Side-chain changes in a minibinder for a Pedobacter DUF695 protein

The target is a DUF695 domain-containing protein from Pedobacter, and the sequence used here may represent a single domain of it. The binding site lies across several strands and neighbouring loops, where nonpolar side chains sit among charged and polar ones.

Target sequence: MIELDYFPDGADGVVYQVLQFRAGEPWRIFYAGELIWCMEKLDGLWYVKGKLSIPQELIEGIGGLIDQQHFNRFPMEIKIHWEAYLQEVIAQGDRQYLLVCKTGIDFERFERLFRAYIMNLVRDPWEICFRVYDAEMSEDFEVVVKGSELVY

Starting binder, 63 residues: FKEELKIQAQSLVYQIKATALINEFHDLRRNSKGGKDAEKIEETRKQVLETRKVIAELDAKLQ

In silico complex, binder last:
């Protein structure tokens, strides 16, 4: 589950909670603990789900907040960088990523490469854990990065 | 409608299922203390592999 807070400009004391419970689902927008609307991005544009009249400024502001989050782009960036090795990259949030390798790769060699270069892709200042599985989900390793430095 | 689009839609449904199963597998392993959920963990692993096999078969039809 990913949770963000959006503070509209010029609206003192107003905050929206912006949640995605599962990757690929529409984002749920809460105010004062109540679900007000859902929105999703289709073909590069944000749309409101339902018949509610939502101010375009809120749609654009919340959509911009989501678009700015590194975790929305990071799985694709990782997968592109290691296209030859990775079948799947899943964000469990902004601090935890699951990676699954393709069949037929040299898993021990990939571990050495991943440990050597993953910090070059990390842009967030907080600690991030990567759990990497082989194609059969039978072997795994963990890498922890903080900022641009390998922790272990 | 094109047959390729139908196959692509079917593959997407299975990809969503595979992602959900991978998350479940990881959560079961992380929460399993002393190996008490070993049978369910192994069953979930097999489901991941079977689902990915279906995806591969569908994607091969697009070649």
């Amino acid at each position: 589950m990913i949770e963000l807070d959006y503070f509209p400009d010029g609206a003192d004391g107003v905050v929206y909670q912006v949640l995605q419970f599962r990757a690929g689902e529409p984002w749920r927008i809460f105010y004062a603990g109540e679900l007000i609307w859902c929105m999703e991005k289709l073909d590069g544009l944000w749309y409101v789900k339902g018949k509610l009249s939502i101010p375009q400024e809120l749609i654009e502001g919340i959509g911009g907040l989501i678009d700015q989050q590194h975790f929305n782009r990071f799985p694709m960036e990782i997968k592109i960088h290691w296209e030859a090795y990775l079948q799947e990259v899943i964000a469990q949030g902004d601090r935890q990523y699951l990676l699954v390798c393709k069949t037929g790769i040299d898993f021990e060699r990939f571990e050495r490469l991943f440990r050597a270069y993953i910090m070059n892709l990390v842009r967030d200042p907080w600690e991030i854990c990567f759990r990497v599985y082989d194609a059969e989900m039978s072997e795994d390793f963990e890498v922890v990065v903080k900022g641009s430095e390998l922790v272990y | 409608f094109k047959e390729e689009l139908k196959i692509q839609a079917q593959s997407l449904v299975y990809q969503i299922k595979a992602t959900a199963l991978i998350n479940e597998f990881h959560d079961l392993r992380r929460n399993s203390k002393g190996g008490k959920d070993a049978e369910k963990i192994e069953e979930t692993r097999k489901q991941v592999l079977e689902t990915r096999k279906v995806i591969a078969e569908l994607d091969a039809k697009l070649q």

All structures and binding effects described here are inferred by computation rather than observed.

The starting binder meets the site with two helices. On helix 1, Thr19, Ile22, Phe25 and His26 cover a patch that includes target Ile90, Leu98, Val100, Tyr133 and Met137. On helix 2, Arg45, Leu49 and Arg52 lie along the target loop from Ala135 to Met137. Each step is compared with the baseline, meaning the best design so far. Changes come in pairs, so each outcome belongs to the pair.

Step 1. The Phe25Tyr/His26Asn variant is built from the starting design and is predicted to be the weaker binder. In the baseline, Phe25 rests on target Tyr133 and Met137, while His26 lies against target Leu98 and Arg131 and hydrogen-bonds to that same tyrosine. The shorter asparagine may fail to span this space, but the variant cannot be placed reliably on the target, so its contacts are unknown. The baseline stays.

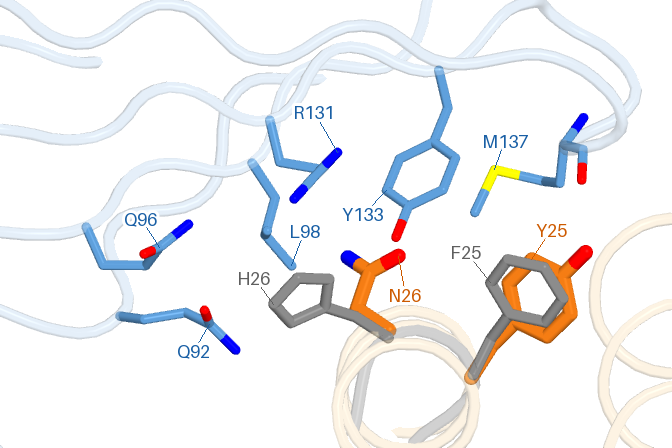
Phe25Tyr/His26Asn overlaid on the earlier pose near target Leu98, Arg131, Tyr133 and Met137, with old side chains gray, new ones orange and target residues blue. Here and below, any dashes link polar atoms that lie close in one sampled model; the text follows the consensus of the predictions, so the two can differ.

Step 2. Phe25Tyr/Leu49Phe is predicted to reduce affinity and is set aside. Leu49 on helix 2 normally touches target Glu136, and phenylalanine needs more room. No dependable pose emerges. Tyr25 is shared with step 1, which suggests that its hydroxyl is unwelcome beside target Tyr133 and Met137, although neither step tests it alone.

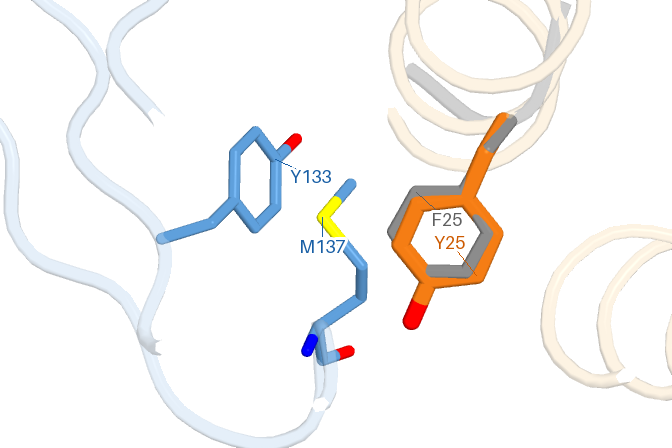
Phe25Tyr overlaid on the earlier pose, with target Tyr133 and Met137.

Step 3. Ile22Val/Arg45Met is computed to be unfavorable for binding. Ile22 sits among target Ile90, Val100 and Met137, and Arg45 hydrogen-bonds to the backbone of target Glu136. Valine offers less nonpolar surface, and a methionine side chain cannot donate that bond. Either loss could matter, but the variant's position is uncertain. Neither change is kept.

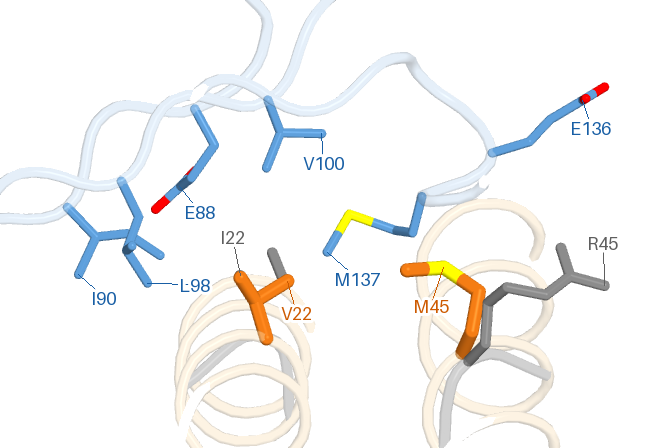
Ile22Val/Arg45Met overlaid on the earlier pose, with target Ile90, Val100, Glu136 and Met137.

Step 4. For Ala20Tyr/Ile22Glu, the predicted verdict is destabilizing for binding. Ala20 has no lasting contact with the target, whereas Ile22 faces the nonpolar patch. Burying a carboxylate there would probably be costly, though there is no trustworthy pose to check this against. The starting design remains the baseline.

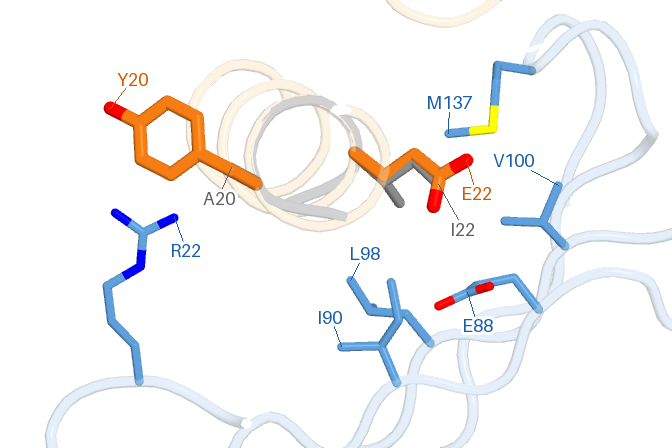
Ala20Tyr/Ile22Glu overlaid on the earlier pose, with target Ile90, Leu98, Val100 and Met137.

Step 5. After Thr19Ile/Ile22Met, predicted binding improves greatly. Position 19 gives up a hydrogen bond to target Glu88, keeps target Ile90 and adds target Phe21, Gln92 and Leu98. The longer, flexible Met22 lies against target Leu98 and Tyr133, with a backbone hydrogen bond to the latter. The whole binder shifts: Leu5 now meets target Leu35, Ile36 and Trp37, while His26 and Arg52 lose their hydrogen bonds to target Tyr133 and Gln87, respectively. The benefit may come from this new seating, which engages more of helix 1. Both changes enter the baseline.

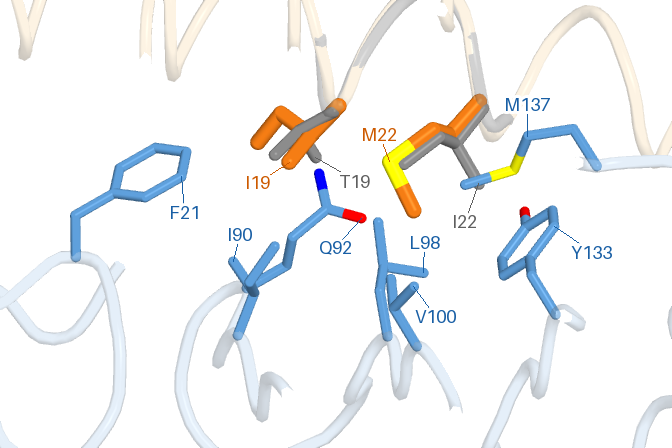
Thr19Ile/Ile22Met with the old binder overlaid on the new pose, showing target Phe21, Ile90, Leu98 and Tyr133.

Step 6. Built from that baseline, Ser11Leu/Leu12Val is predicted to be the stronger binder. Position 11 only grazes target Arg22 and Arg28, before and after. Val12 keeps leucine's contacts with target Phe21 and Arg28 but not Phe30, and binder Ile16 now reaches target Phe21. A smaller residue at 12 may let the helix settle against that ring, although Gln8 and Arg52 of the binder give up contacts. Both changes are carried forward.

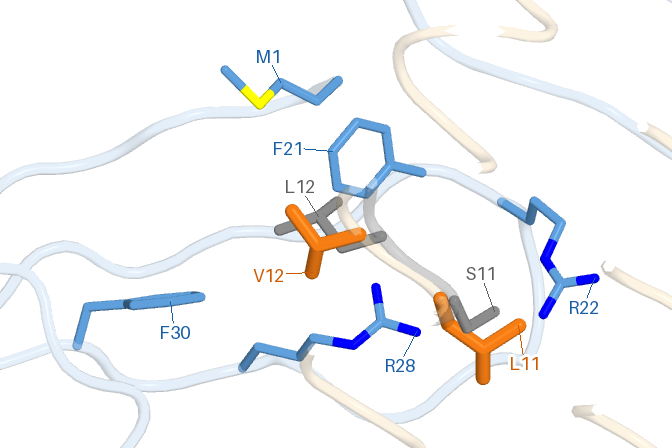
Ser11Leu/Leu12Val with target Phe21, Arg22, Arg28 and Phe30.

Step 7. Gln15Tyr/Arg30Lys is predicted to be roughly neutral for affinity. Gln15 rests on target Phe21 and hydrogen-bonds to target Glu25 and Arg28. Tyrosine keeps the ring contact, reaches target Ile90 and bonds to target Arg22 and Glu88 instead. Lys30 preserves a salt bridge to target Glu142 without arginine's close approach to the like-charged target Arg131. This looks like an even trade, and the baseline stays.

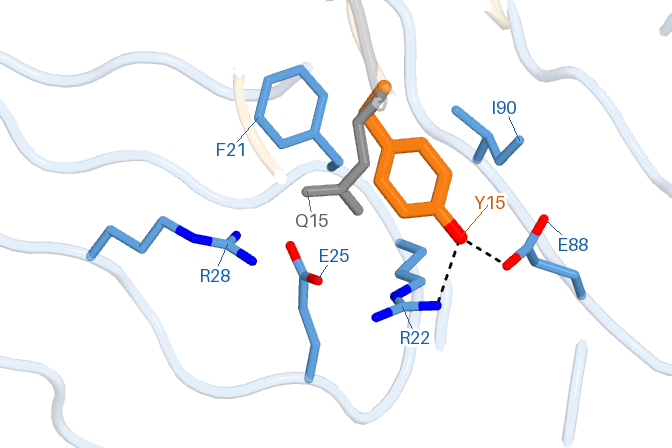
Gln15Tyr with target Phe21, Arg22, Glu25, Arg28, Glu88 and Ile90.

Step 8. Leu5Phe/Gln15Lys is computed to be highly unfavorable for binding. Leu5's hold on target Leu35, Ile36 and Trp37 disappears along with Gln15's hydrogen bonds, and neither replacement finds a stable partner. Binder Val12 and Ile16 also lose contacts, and binder Asp59 loses its salt bridge to target Arg22. The early part of helix 1 seems to loosen, perhaps through both added bulk and misplaced charge. The pair is dropped.

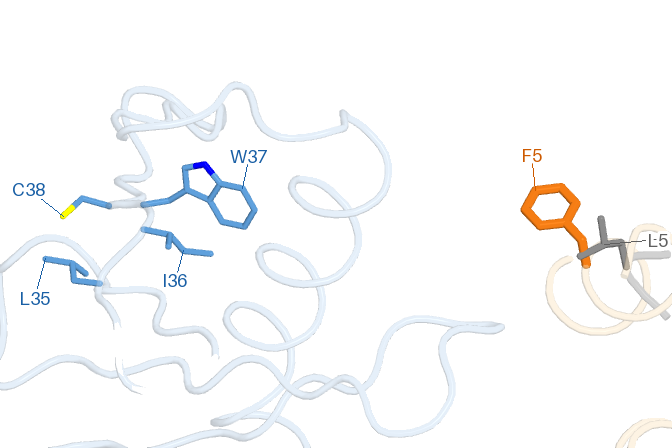
Leu5Phe with target Leu35, Ile36, Trp37 and Cys38.

Step 9. For Phe1Ser/Phe25Leu, the predicted verdict is stabilizing for binding. At the binder's tip, Ser1 brushes target Gly50, where Phe1 has no regular partner. Leu25 gives up the ring's packing on target Tyr133 and only skims target Met137 and Asp140. Its neighbours adjust: His26 moves from target Tyr133 to Asp140, and Arg29 gains contact with target Ser138 and a hydrogen bond to the target Met137 backbone. Less bulk at 25 may let them fit better. Both changes join the baseline.

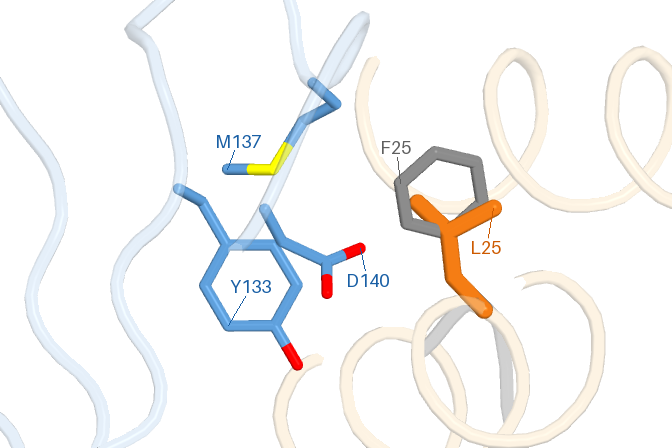
Phe25Leu with target Tyr133, Met137 and Asp140.

Step 10. After His26Tyr/Arg45Asn, predicted binding falls sharply. His26 now hydrogen-bonds to target Asp140 and Glu142, an arrangement that the larger tyrosine is unlikely to reproduce. Asn45 may be too short to reach the target Glu136 backbone as arginine does. Without a reliable pose these remain inferences, and the baseline stands.

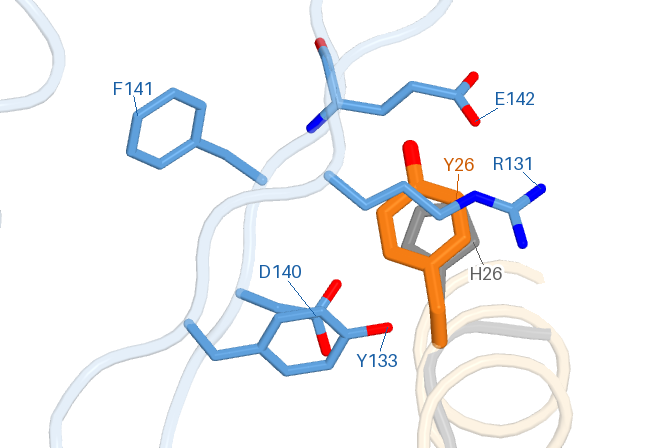
His26Tyr overlaid on the earlier pose, with target Arg131, Asp140 and Glu142.

Step 11. The Gln15Lys/Arg52Met variant is expected to bind more weakly than the baseline. Lys15 forms a salt bridge with target Glu25 but brings positive charge close to target Arg22 and Arg28. Neutral glutamine, which both donates and accepts hydrogen bonds, probably suits this mixed patch better. Met52 still touches target Met137 but lacks arginine's salt bridge to target Glu88 and its contact with target Val100. Neither change is kept.

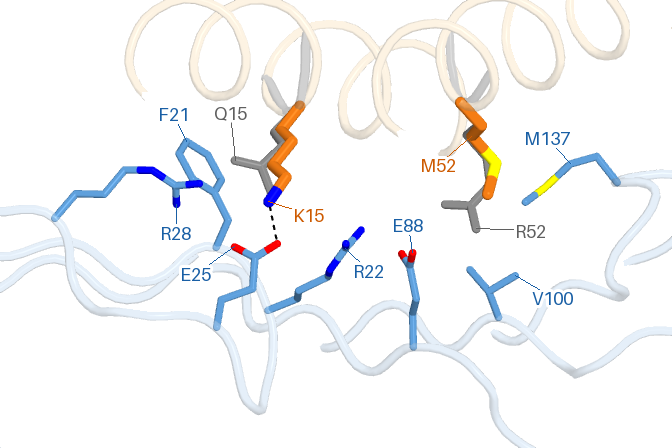
Gln15Lys/Arg52Met with target Arg22, Glu25, Arg28, Glu88 and Met137.

Step 12. Gln8Asn/Gln15Tyr leaves predicted affinity about the same. Like glutamine, Asn8 hydrogen-bonds to target Arg28 and touches target Cys38, so the shorter amide appears adequate. Tyr15 repeats its exchange of partners from step 7, and binder Val12 loses touch with target Arg28. The baseline is retained.

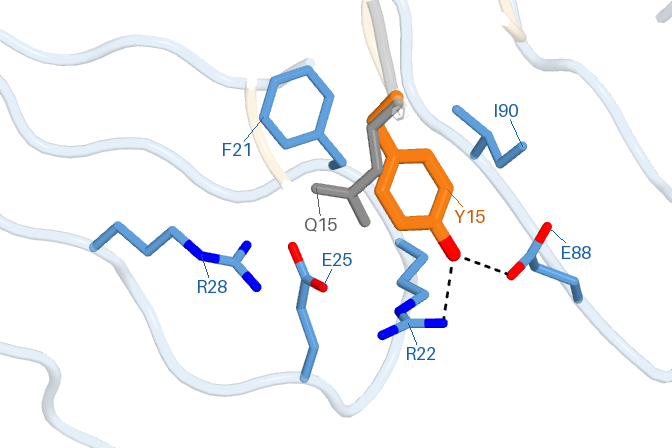
Gln15Tyr amid target Phe21, Arg22, Glu25, Arg28, Glu88 and Ile90.

Step 13. Arg45Met/Arg52Phe is computed to be unfavorable for binding. Both new side chains touch target Met137, but the arginines' hydrogen bond to target Glu136 and salt bridge to target Glu88 are gone. Binder Val12 and Ile16 also leave target Phe21. New packing by binder Gln8 and Val12 apparently does not compensate, and the pair is set aside.

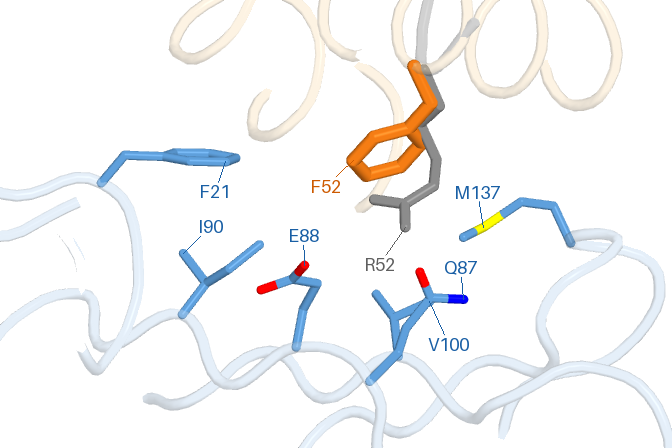
Arg52Phe with target Glu88, Ile90, Val100 and Met137.

Step 14. For Leu11Gln/Arg52Leu, the predicted verdict is about neutral for binding. Leu52 loses the salt bridge to target Glu88 and scarcely reaches target Met137, while Gln11 turns a glancing contact with target Arg28 into a hydrogen bond. Packing along helix 1 also rearranges. The gains may offset the losses, or Arg52 may matter less than steps 11 and 13 suggest. The baseline stays.

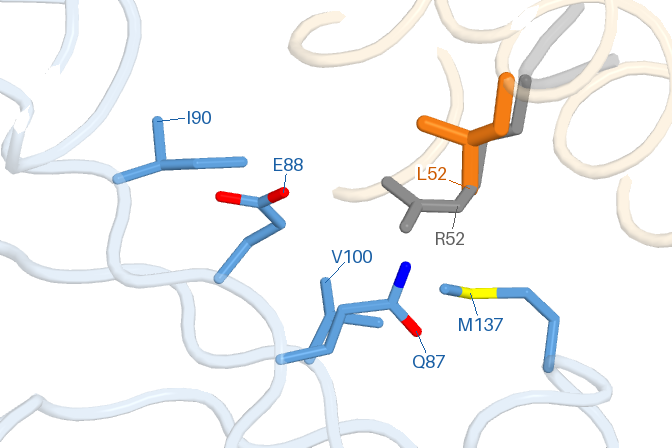
Arg52Leu with target Glu88, Ile90, Val100 and Met137.

Step 15. After Leu5Tyr/Gln8Arg, predicted binding is reduced. Tyr5 keeps target Ile36 and Trp37, exchanges target Leu35 for Leu52 and bonds to the backbone of target Lys49. Arg8 has a backbone hydrogen bond to target Arg28, but loses target Cys38 and sits near the positive target Lys49. Charge repulsion and a poorer fit for the ring are both plausible causes. Neither change is kept.

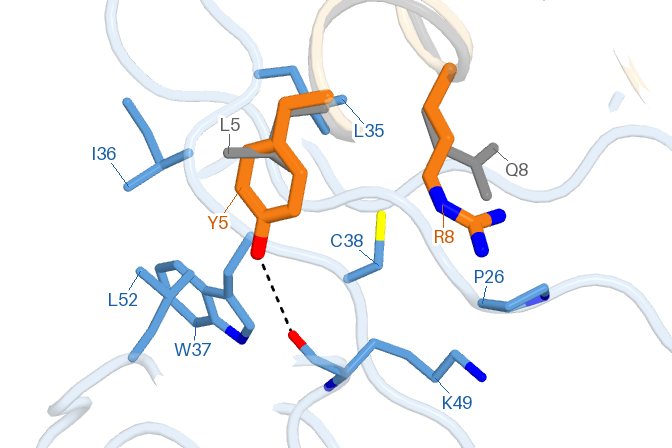
Leu5Tyr/Gln8Arg with target Leu35, Ile36, Trp37, Cys38, Lys49 and Leu52.

Step 16. The Gln8Trp/His26Lys variant is predicted to be a far weaker binder, and no convincing pose emerges. Tryptophan may crowd the space Gln8 occupies by target Arg28 and Cys38. Lysine complements the charge of target Asp140 and Glu142, but lacks histidine's shape and hydrogen-bonding geometry. The baseline stands.

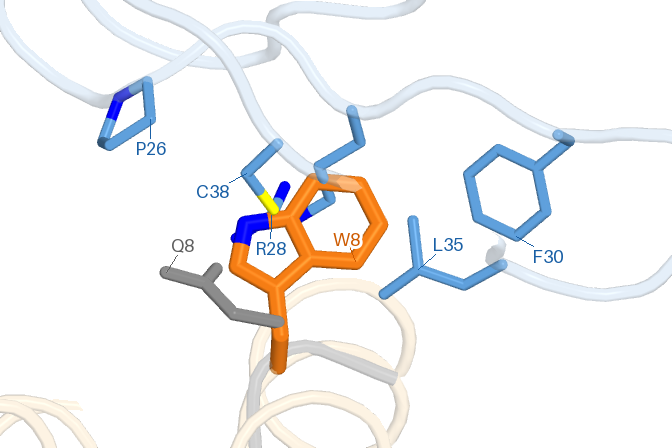
Gln8Trp overlaid on the earlier pose, with target Arg28, Phe30, Leu35 and Cys38.

Step 17. Lys6Ala/Ile19Asp is predicted to be roughly neutral for affinity and is not carried forward. Position 6 has no lasting target contact in either form. Asp19 abandons isoleucine's packing for a salt bridge to target Arg22, which binder Asp59 loses, while binder Met22 picks up target Ile90. These adjustments may compensate, and the result suggests that position 19 need not be nonpolar in this setting.

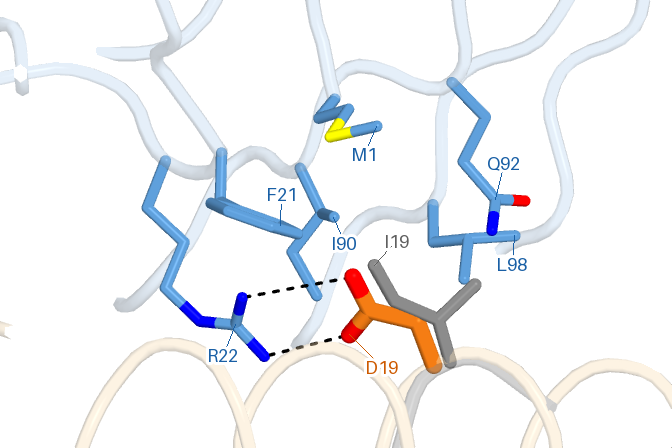
Ile19Asp with target Phe21, Arg22, Ile90, Gln92 and Leu98.

The best design overall is the baseline from step 9. It carries Phe1Ser/Ser11Leu/Leu12Val/Thr19Ile/Ile22Met/Phe25Leu and is predicted to bind far better than the start.

Final sequence: SKEELKIQAQLVVYQIKAIALMNELHDLRRNSKGGKDAEKIEETRKQVLETRKVIAELDAKLQ

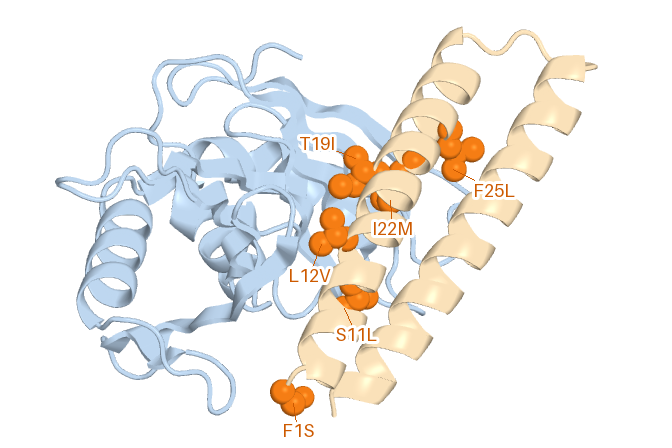
The final complex, with the target pale blue, the binder pale orange and side chains that differ from the start as orange spheres.

The predictions favor a binder whose first helix lies along the whole site. Its nonpolar contacts come from Leu5 on target Leu35 to Trp37, Val12 and Ile16 on target Phe21, and Ile19 and Met22 around target Leu98, although aspartate is tolerated at 19. Neutral hydrogen-bonding residues suit the region near target Arg28: glutamine or asparagine at 8, and glutamine or tyrosine at 15. Farther along, the favored arrangement has leucine at 25, with His26 and Arg29 engaging the acidic edge around target Asp140. On helix 2, Arg45 bonds to the target backbone and Arg52 pairs with target Glu88, though leucine at 52 is tolerated alongside binder Gln11.

With the caution that every change is judged in a pair, the predictions argue against aromatic residues at 5, tryptophan or arginine at 8, lysine at 15, valine or glutamate at 22, tyrosine at 25, and the replacements tried for binder His26 and Arg45.